# Side-chain requirements of a minibinder for the glucose-specific EIIA component

The target was the glucose-specific EIIA component of the phosphotransferase system from Aeromonadales: MGLFSFFSKNDDAIDEAKNEADLELLAPVSGTLVPLGEVPDLVISEKLIGDGIAIIPDDSQILAPCSGIVSRLVASNNAFAIRTETGIEVYVTFGIGTSNFSGEGLSSNVGIGDKVETGTPIINIDINNVSDQLESTITSMIVVNSSAPIARVISASGKVVAGQTPCTWVILEDDKVN

The starting design was a helical minibinder of 75 residues: MTIIEELFEILKIFTKVVMKYPDDKKLIYDLYDEFDDYLNFVKSKAEHDEKDPKIVKYVEIVKKGMKAVLELEVN

Structure prediction before any mutation:
Amino acid sequence: MGLFSFFSKNDDAIDEAKNEADLELLAPVSGTLVPLGEVPDLVISEKLIGDGIAIIPDDSQILAPCSGIVSRLVASNNAFAIRTETGIEVYVTFGIGTSNFSGEGLSSNVGIGDKVETGTPIINIDINNVSDQLESTITSMIVVNSSAPIARVISASGKVVAGQTPCTWVILEDDKVN
Amino acid sequence: MTIIEELFEILKIFTKVVMKYPDDKKLIYDLYDEFDDYLNFVKSKAEHDEKDPKIVKYVEIVKKGMKAVLELEVN
Repeated sequence: MGLFSFFSKNDDAIDEAKNEADLELLAPVSGTLVPLGEVPDLVISEKLIGDGIAIIPDDSQILAPCSGIVSRLVASNNAFAIRTETGIEVYVTFGIGTSNFSGEGLSSNVGIGDKVETGTPIINIDINNVSDQLESTITSMIVVNSSAPIARVISASGKVVAGQTPCTWVILEDDKVN
Repeated sequence: MTIIEELFEILKIFTKVVMKYPDDKKLIYDLYDEFDDYLNFVKSKAEHDEKDPKIVKYVEIVKKGMKAVLELEVN
């Protein structure tokens, strides 16, 4: 078994996830995918909310990764959640703030309870205004583990385009065999 | 269990409670207050008695994490 066989095995796992997925998430921001473990925030890196993927962004607009209802919107406009029709909650947070973070320079196009479609603009970032408030621009997309019976969350790697590139697949647990 | 592991467990427990019981605001705020009081006690001990800056820093990390998680439910 060589290095090529290892790469083929990873591709097969992603292909299987795509075929089994109960939810496909598109990248909420353009950039480069990195594992959640690389995020400099203990809640995110230890997956305390759930599993998912992070993105080092190269753009200043955050889009809805899926269709649903806006279930959460943080007052500082750096984070939101979408609850899908099937109950899965997807949480997206922009950046890692310093102690001086206020959210000035961030704005929301939506409110809690609004219906959105994949690709709907959610957060606009004035990077010149907000950059001094951030330790990092790294953005996280997390499938909330308590929202549904999540069996697997599988993410791609590489570069992504907001609202276009699928990057995460969610598989729910099968109904129990009684 | 080391003190660092204990502080991380506090963050884990608080996060789990907030995510599992988002509508029980009394539970959430009561738990936040209890954990914050304990964190302040540990920080004070680490600053004055043991002079351990690693523990002081980790307390601040946990307090930041708890506050961020709390804000998910306050609005």

The site centred on a hydrophobic patch formed by target Leu42, Val43, Leu48 and Ile49, against which the binder laid helices 1 and 3. Helix 3 also reached target Arg72, Tyr91, Gly97 and Glu135. All structures were computed, and the binding outcomes were predicted from them rather than measured.

## The edge of helix 3

Binder Glu71 had no stable contact with the target. Applied to the starting design, p.Glu71Met was predicted to be neutral for binding. The methionine only grazed target Val74, probably burying too little surface to matter, and the starting design remained the current lead.

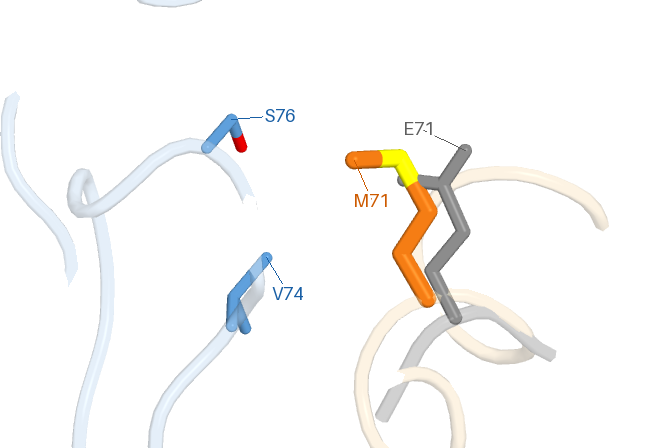
The p.Glu71Met change, with the old side chain in gray, the new one in orange, and target Val74 and Ser76 in blue. Here and below, any dashes link polar atoms that lie close in one sampled model; a bond that most other predictions lack is treated as absent in the text.

## The centre of helix 1

The p.Leu11Gln change replaced a binder leucine that rested against target Leu42, Val43 and Leu48. The computed verdict was impaired binding. The mutant could not be placed reliably on the target, though a polar amide would plausibly be ill suited to this nonpolar patch.

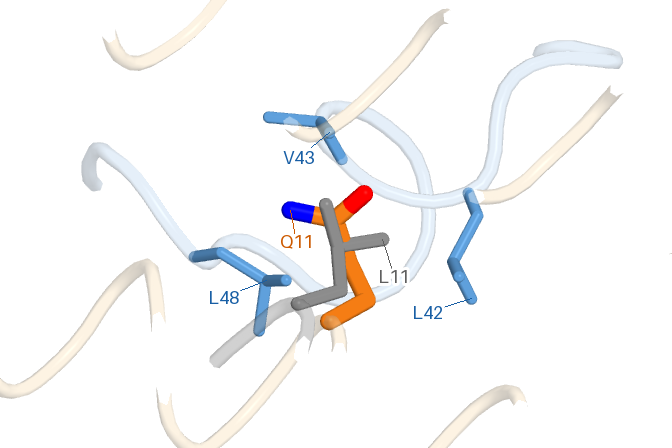
The p.Leu11Gln change beside target Leu42, Val43 and Leu48.

Introducing p.Leu11Met at the same contact gave a large decline in predicted binding, again without a dependable model of the complex. Since methionine is nonpolar yet fared worse than glutamine, hydrophobicity alone seemed insufficient, and leucine's branched shape may have mattered.

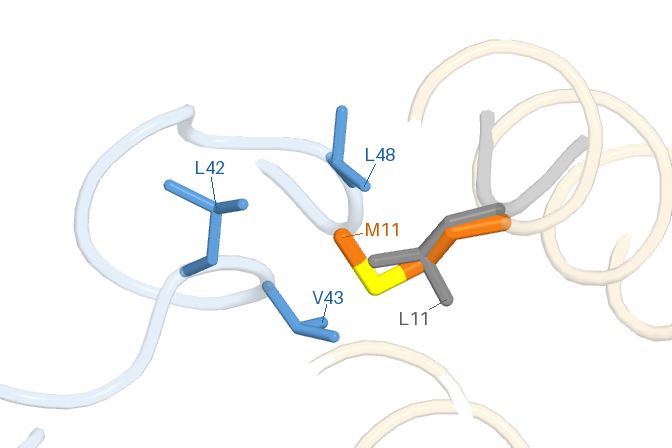
The p.Leu11Met change beside target Leu42, Val43 and Leu48.

## The end of helix 3

The p.Glu71Met/p.Glu73Phe mutant altered both the unengaged binder Glu71 and Glu73, which formed a salt bridge with target Arg72. It was predicted to be the stronger binder and became the current lead. Met71 made no lasting contact, whereas Phe73 lay against target Ile49, Arg72 and Val144. Because p.Glu71Met alone had been neutral, the gain probably came from the ring, which may have repaid the lost salt bridge by covering nonpolar surface.

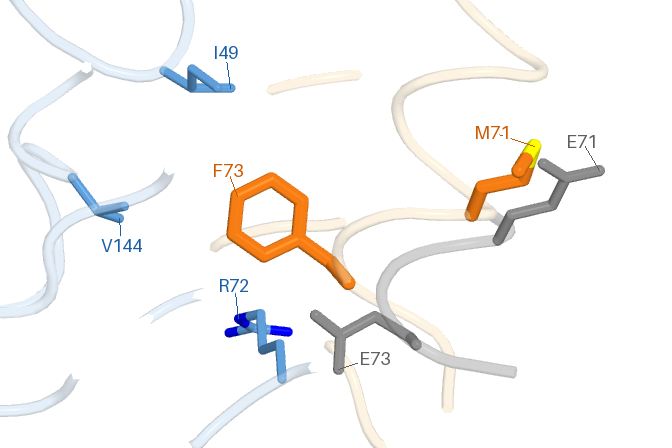
The p.Glu71Met/p.Glu73Phe changes with target Ile49, Arg72 and Val144.

## Helix 1 and the hydrophobic patch

Applied to this new lead, p.Leu11Val shortened the side chain seated on target Leu42, Val43 and Leu48, and was predicted to be detrimental. Valine only skimmed those residues, apparently lacking the reach to fill the space. An added contact between binder Met71 and target Phe101 did not compensate.

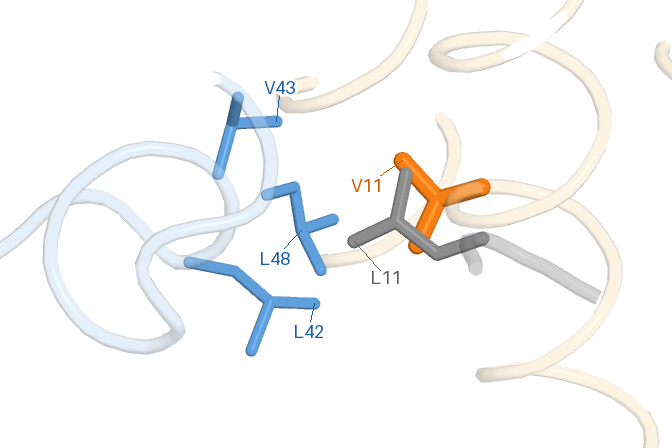
The p.Leu11Val change beside target Leu42, Val43 and Leu48.

When p.Leu11Trp put an indole ring in place of the same leucine, the computed verdict was severe impairment. No trustworthy arrangement of the complex emerged, but the ring was probably too bulky for a space that suited leucine.

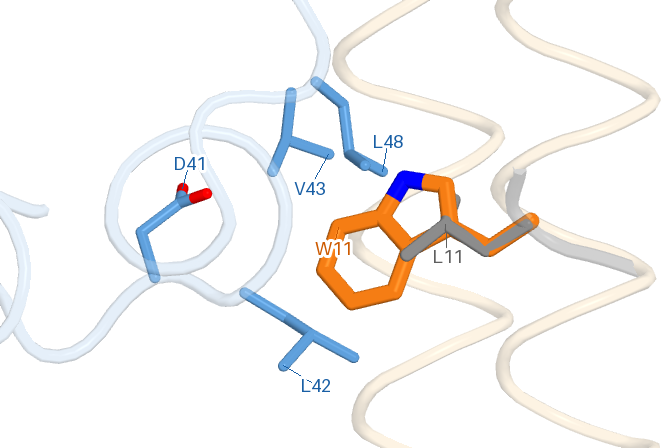
The p.Leu11Trp mutant laid onto the earlier design's pose, with target Asp41, Leu42, Val43 and Leu48.

In p.Met19Arg/p.Phe73Tyr, both original binder residues touched target Ile49, and Phe73 also met Arg72 and Val144. Introducing the pair gave a steep decline in predicted binding, and the mutant's position on the target was uncertain. Either the charge or the hydroxyl could have been costly near nonpolar surface, and their effects could not be separated.

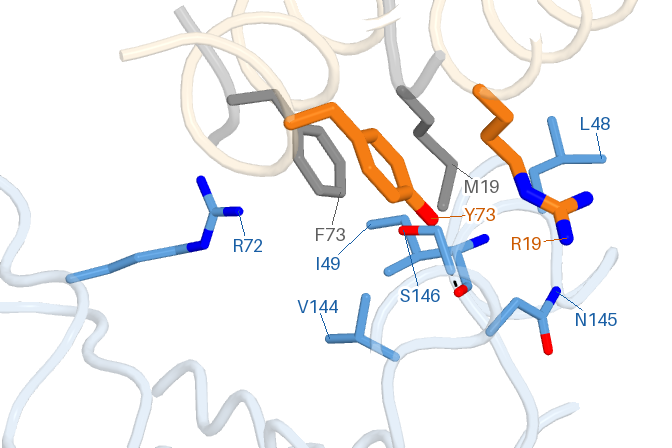
The p.Met19Arg/p.Phe73Tyr changes with target Leu48, Ile49, Arg72 and Val144 to Ser146.

The p.Met19Leu/p.Ser44Glu mutant replaced the methionine on target Ile49 and a helix 2 serine with no regular target partner. It was modelled as a weaker binder than the current lead. Leu19 merely brushed target Leu48 and Glu44 stayed unengaged, although binder Phe73 gained target Tyr91. Losing methionine's reach to Ile49 was a plausible cause, but neither change was tested alone.

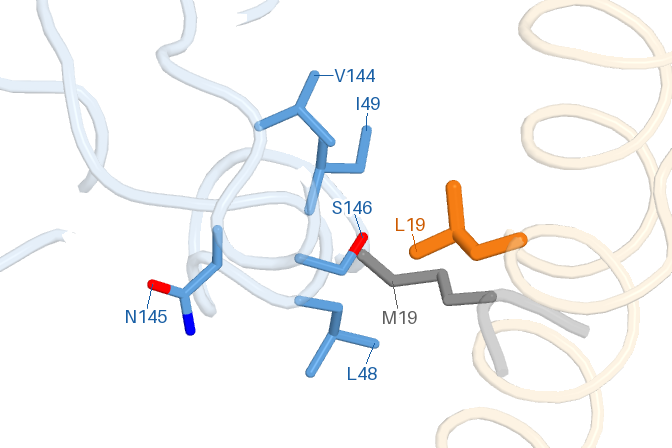
The p.Met19Leu change with target Leu48, Ile49 and Val144 to Ser146.

Applied to the leucine facing target Leu42, Val43 and Leu48, p.Leu11Glu was predicted to be highly detrimental. Its contacts could not be assigned with confidence. Burying a carboxylate is expensive, and the result was consistent with a position that needed both leucine's shape and its nonpolar character.

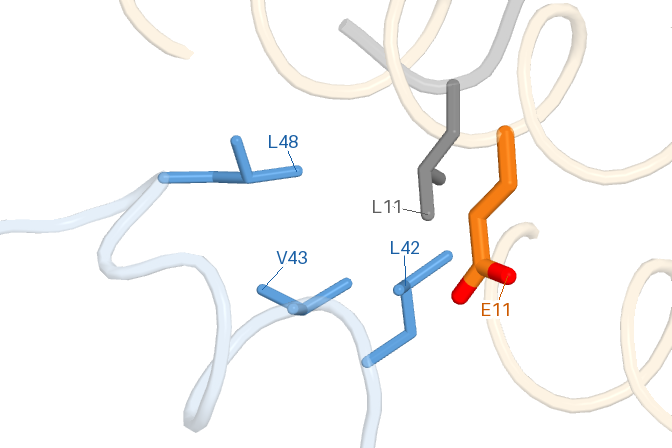
The p.Leu11Glu change beside target Leu42, Val43 and Leu48.

## Around target Leu42 and Glu46

The p.Ile61Lys change replaced a helix 3 isoleucine that leaned on target Leu42. The computed verdict was a large improvement, and this mutant became the current lead. Lys61 kept the Leu42 contact, while binder Met71 and Phe73 gained target Phe101 and Tyr91, respectively. Lysine may have packed through its methylene groups while leaving its charge in water, although the contacts did not explain the size of the gain.

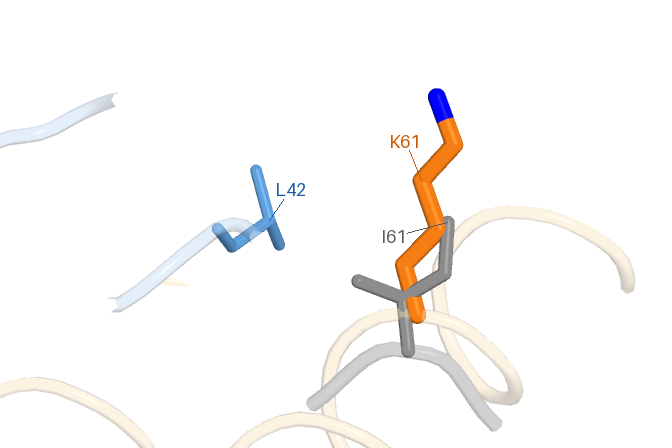
The p.Ile61Lys change beside target Leu42.

Binder Phe8 lay against target Glu46 and Leu48, and introducing p.Phe8Trp gave a decline in predicted binding. Tryptophan kept those partners, and contacts appeared elsewhere with target Val43, Arg72 and Gly97. However, binder Thr15 parted from target Leu48, and binder Tyr58 from target Leu42, suggesting that the larger ring shifted the helices on the central patch.

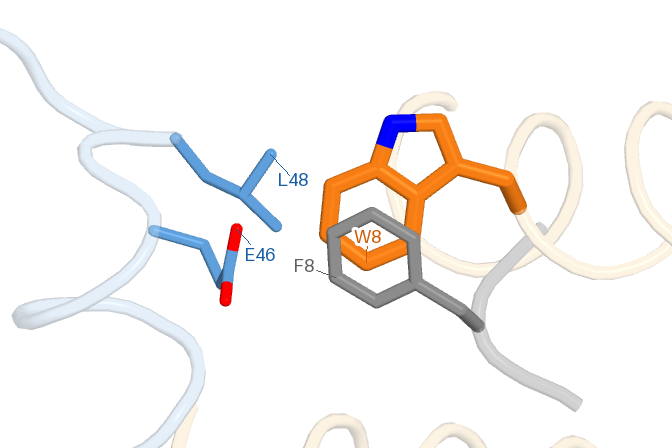
The p.Phe8Trp change beside target Glu46 and Leu48.

The p.Lys61Gly/p.Asn75Tyr mutant removed the side chain resting on target Leu42 and replaced the terminal asparagine, which lightly touched target Leu73. It was predicted to bind more weakly than the current lead. Gly61 scarcely reached Leu42, and Tyr75 found no stable partner. Binder Met71 and Phe73 left target Phe101 and Tyr91, while contacts formed with target Gly97 and Arg72. Glycine may have cost both packing and helix stability, though its effect was not isolated.

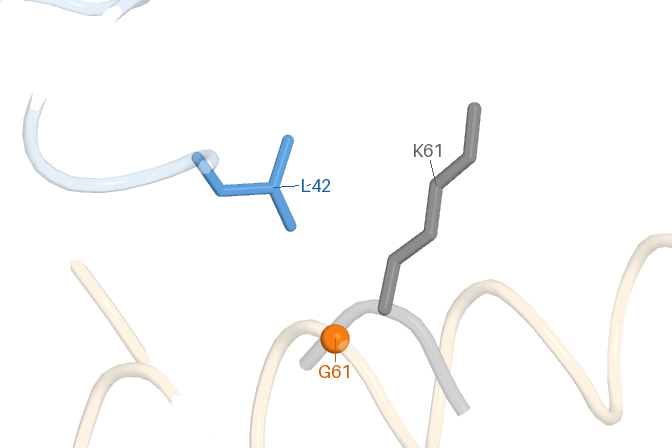
The p.Lys61Gly change beside target Leu42.

## Helix 3 and the target strands

The p.Leu72Ile change altered a binder leucine that met target Tyr91 through packing and a backbone hydrogen bond. It was predicted to be beneficial and was carried into the current lead. Ile72 still lay against Tyr91, but its backbone hydrogen bond now went to target Arg72. Binder Lys64 regained its bond to the backbone of target Gly97, binder Phe73 exchanged target Tyr91 for Val144, and binder Met71 left target Phe101. Isoleucine's branching may have seated the helix end better. Several of these shifts had also occurred in the preceding mutant, however, so they could not alone explain the gain.

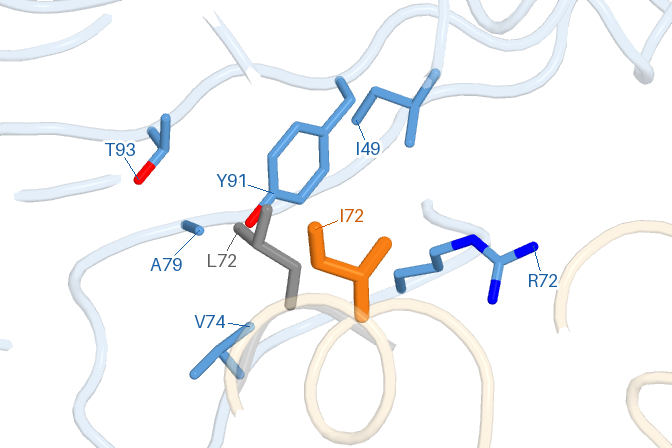
The p.Leu72Ile change with target Ile49, Arg72, Val74, Ala79, Tyr91 and Thr93.

Binder Ala68 had no persistent target contact. When p.Ala68Leu was introduced, the computed verdict was essentially unchanged binding, and alanine was retained. The leucine reached target Val43 and Ile44, but the contacts did not reveal why this extra packing brought no benefit.

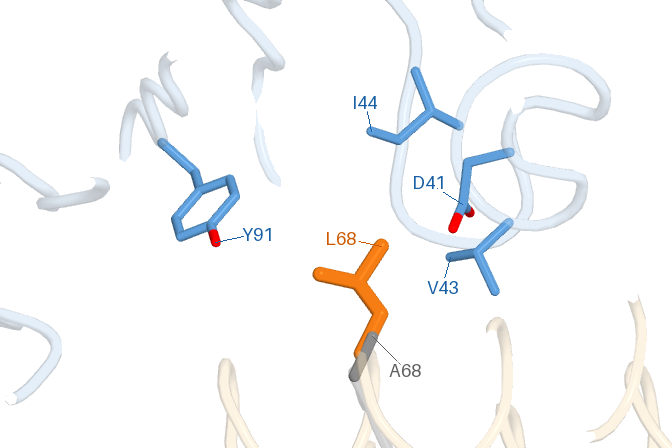
The p.Ala68Leu change with target Asp41, Val43, Ile44 and Tyr91.

Binder Met71 now rested on target Val74, and introducing p.Met71Gln gave no appreciable shift in predicted binding. Glutamine preserved that contact and added a hydrogen bond to target Ser76, which perhaps only replaced one to water. The current lead kept its methionine.

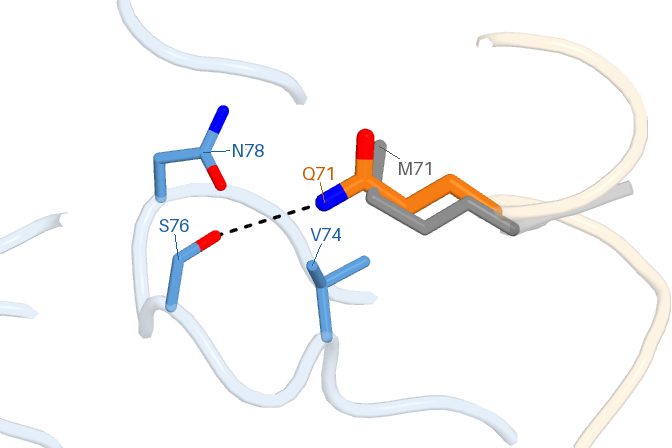
The p.Met71Gln change with target Val74, Ser76 and Asn78.

## The interface as a whole

The best design carried p.Ile61Lys/p.Glu71Met/p.Leu72Ile/p.Glu73Phe. Its interface was modelled with confidence, and it was predicted to bind far better than the starting design.

Its sequence was: MTIIEELFEILKIFTKVVMKYPDDKKLIYDLYDEFDDYLNFVKSKAEHDEKDPKIVKYVEKVKKGMKAVLMIFVN

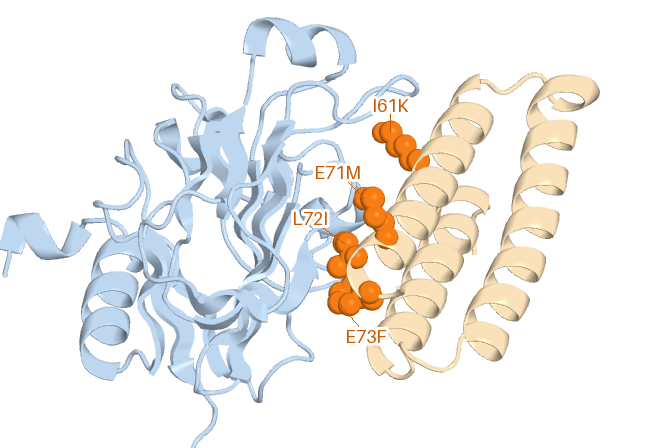
The final complex, with the target in pale blue, the binder in pale orange, and side chains that differ from the start as orange spheres.

The predictions favored closely fitted nonpolar side chains on binder helix 1. Leu11, on target Leu42, Val43 and Leu48, outperformed smaller, bulkier, unbranched, polar and charged replacements. Phenylalanine was preferred to tryptophan at position 8. Methionine appeared worth keeping at position 19 against target Ile49, though that evidence came only from double mutants.

On binder helix 3, the predictions favored lysine at position 61 beside target Leu42, isoleucine at 72 against target Tyr91, and phenylalanine at 73 across target Ile49, Arg72 and Val144. Binder Lys12, Thr15, Tyr58 and Val69 supplied further packing, and Lys64 a salt bridge to target Glu135, but none was varied. Binder positions 68 and 71 tolerated the changes tried without profiting from extra contacts. The main things to avoid were charge, polarity and mismatched side-chain shape at the centre of the hydrophobic patch.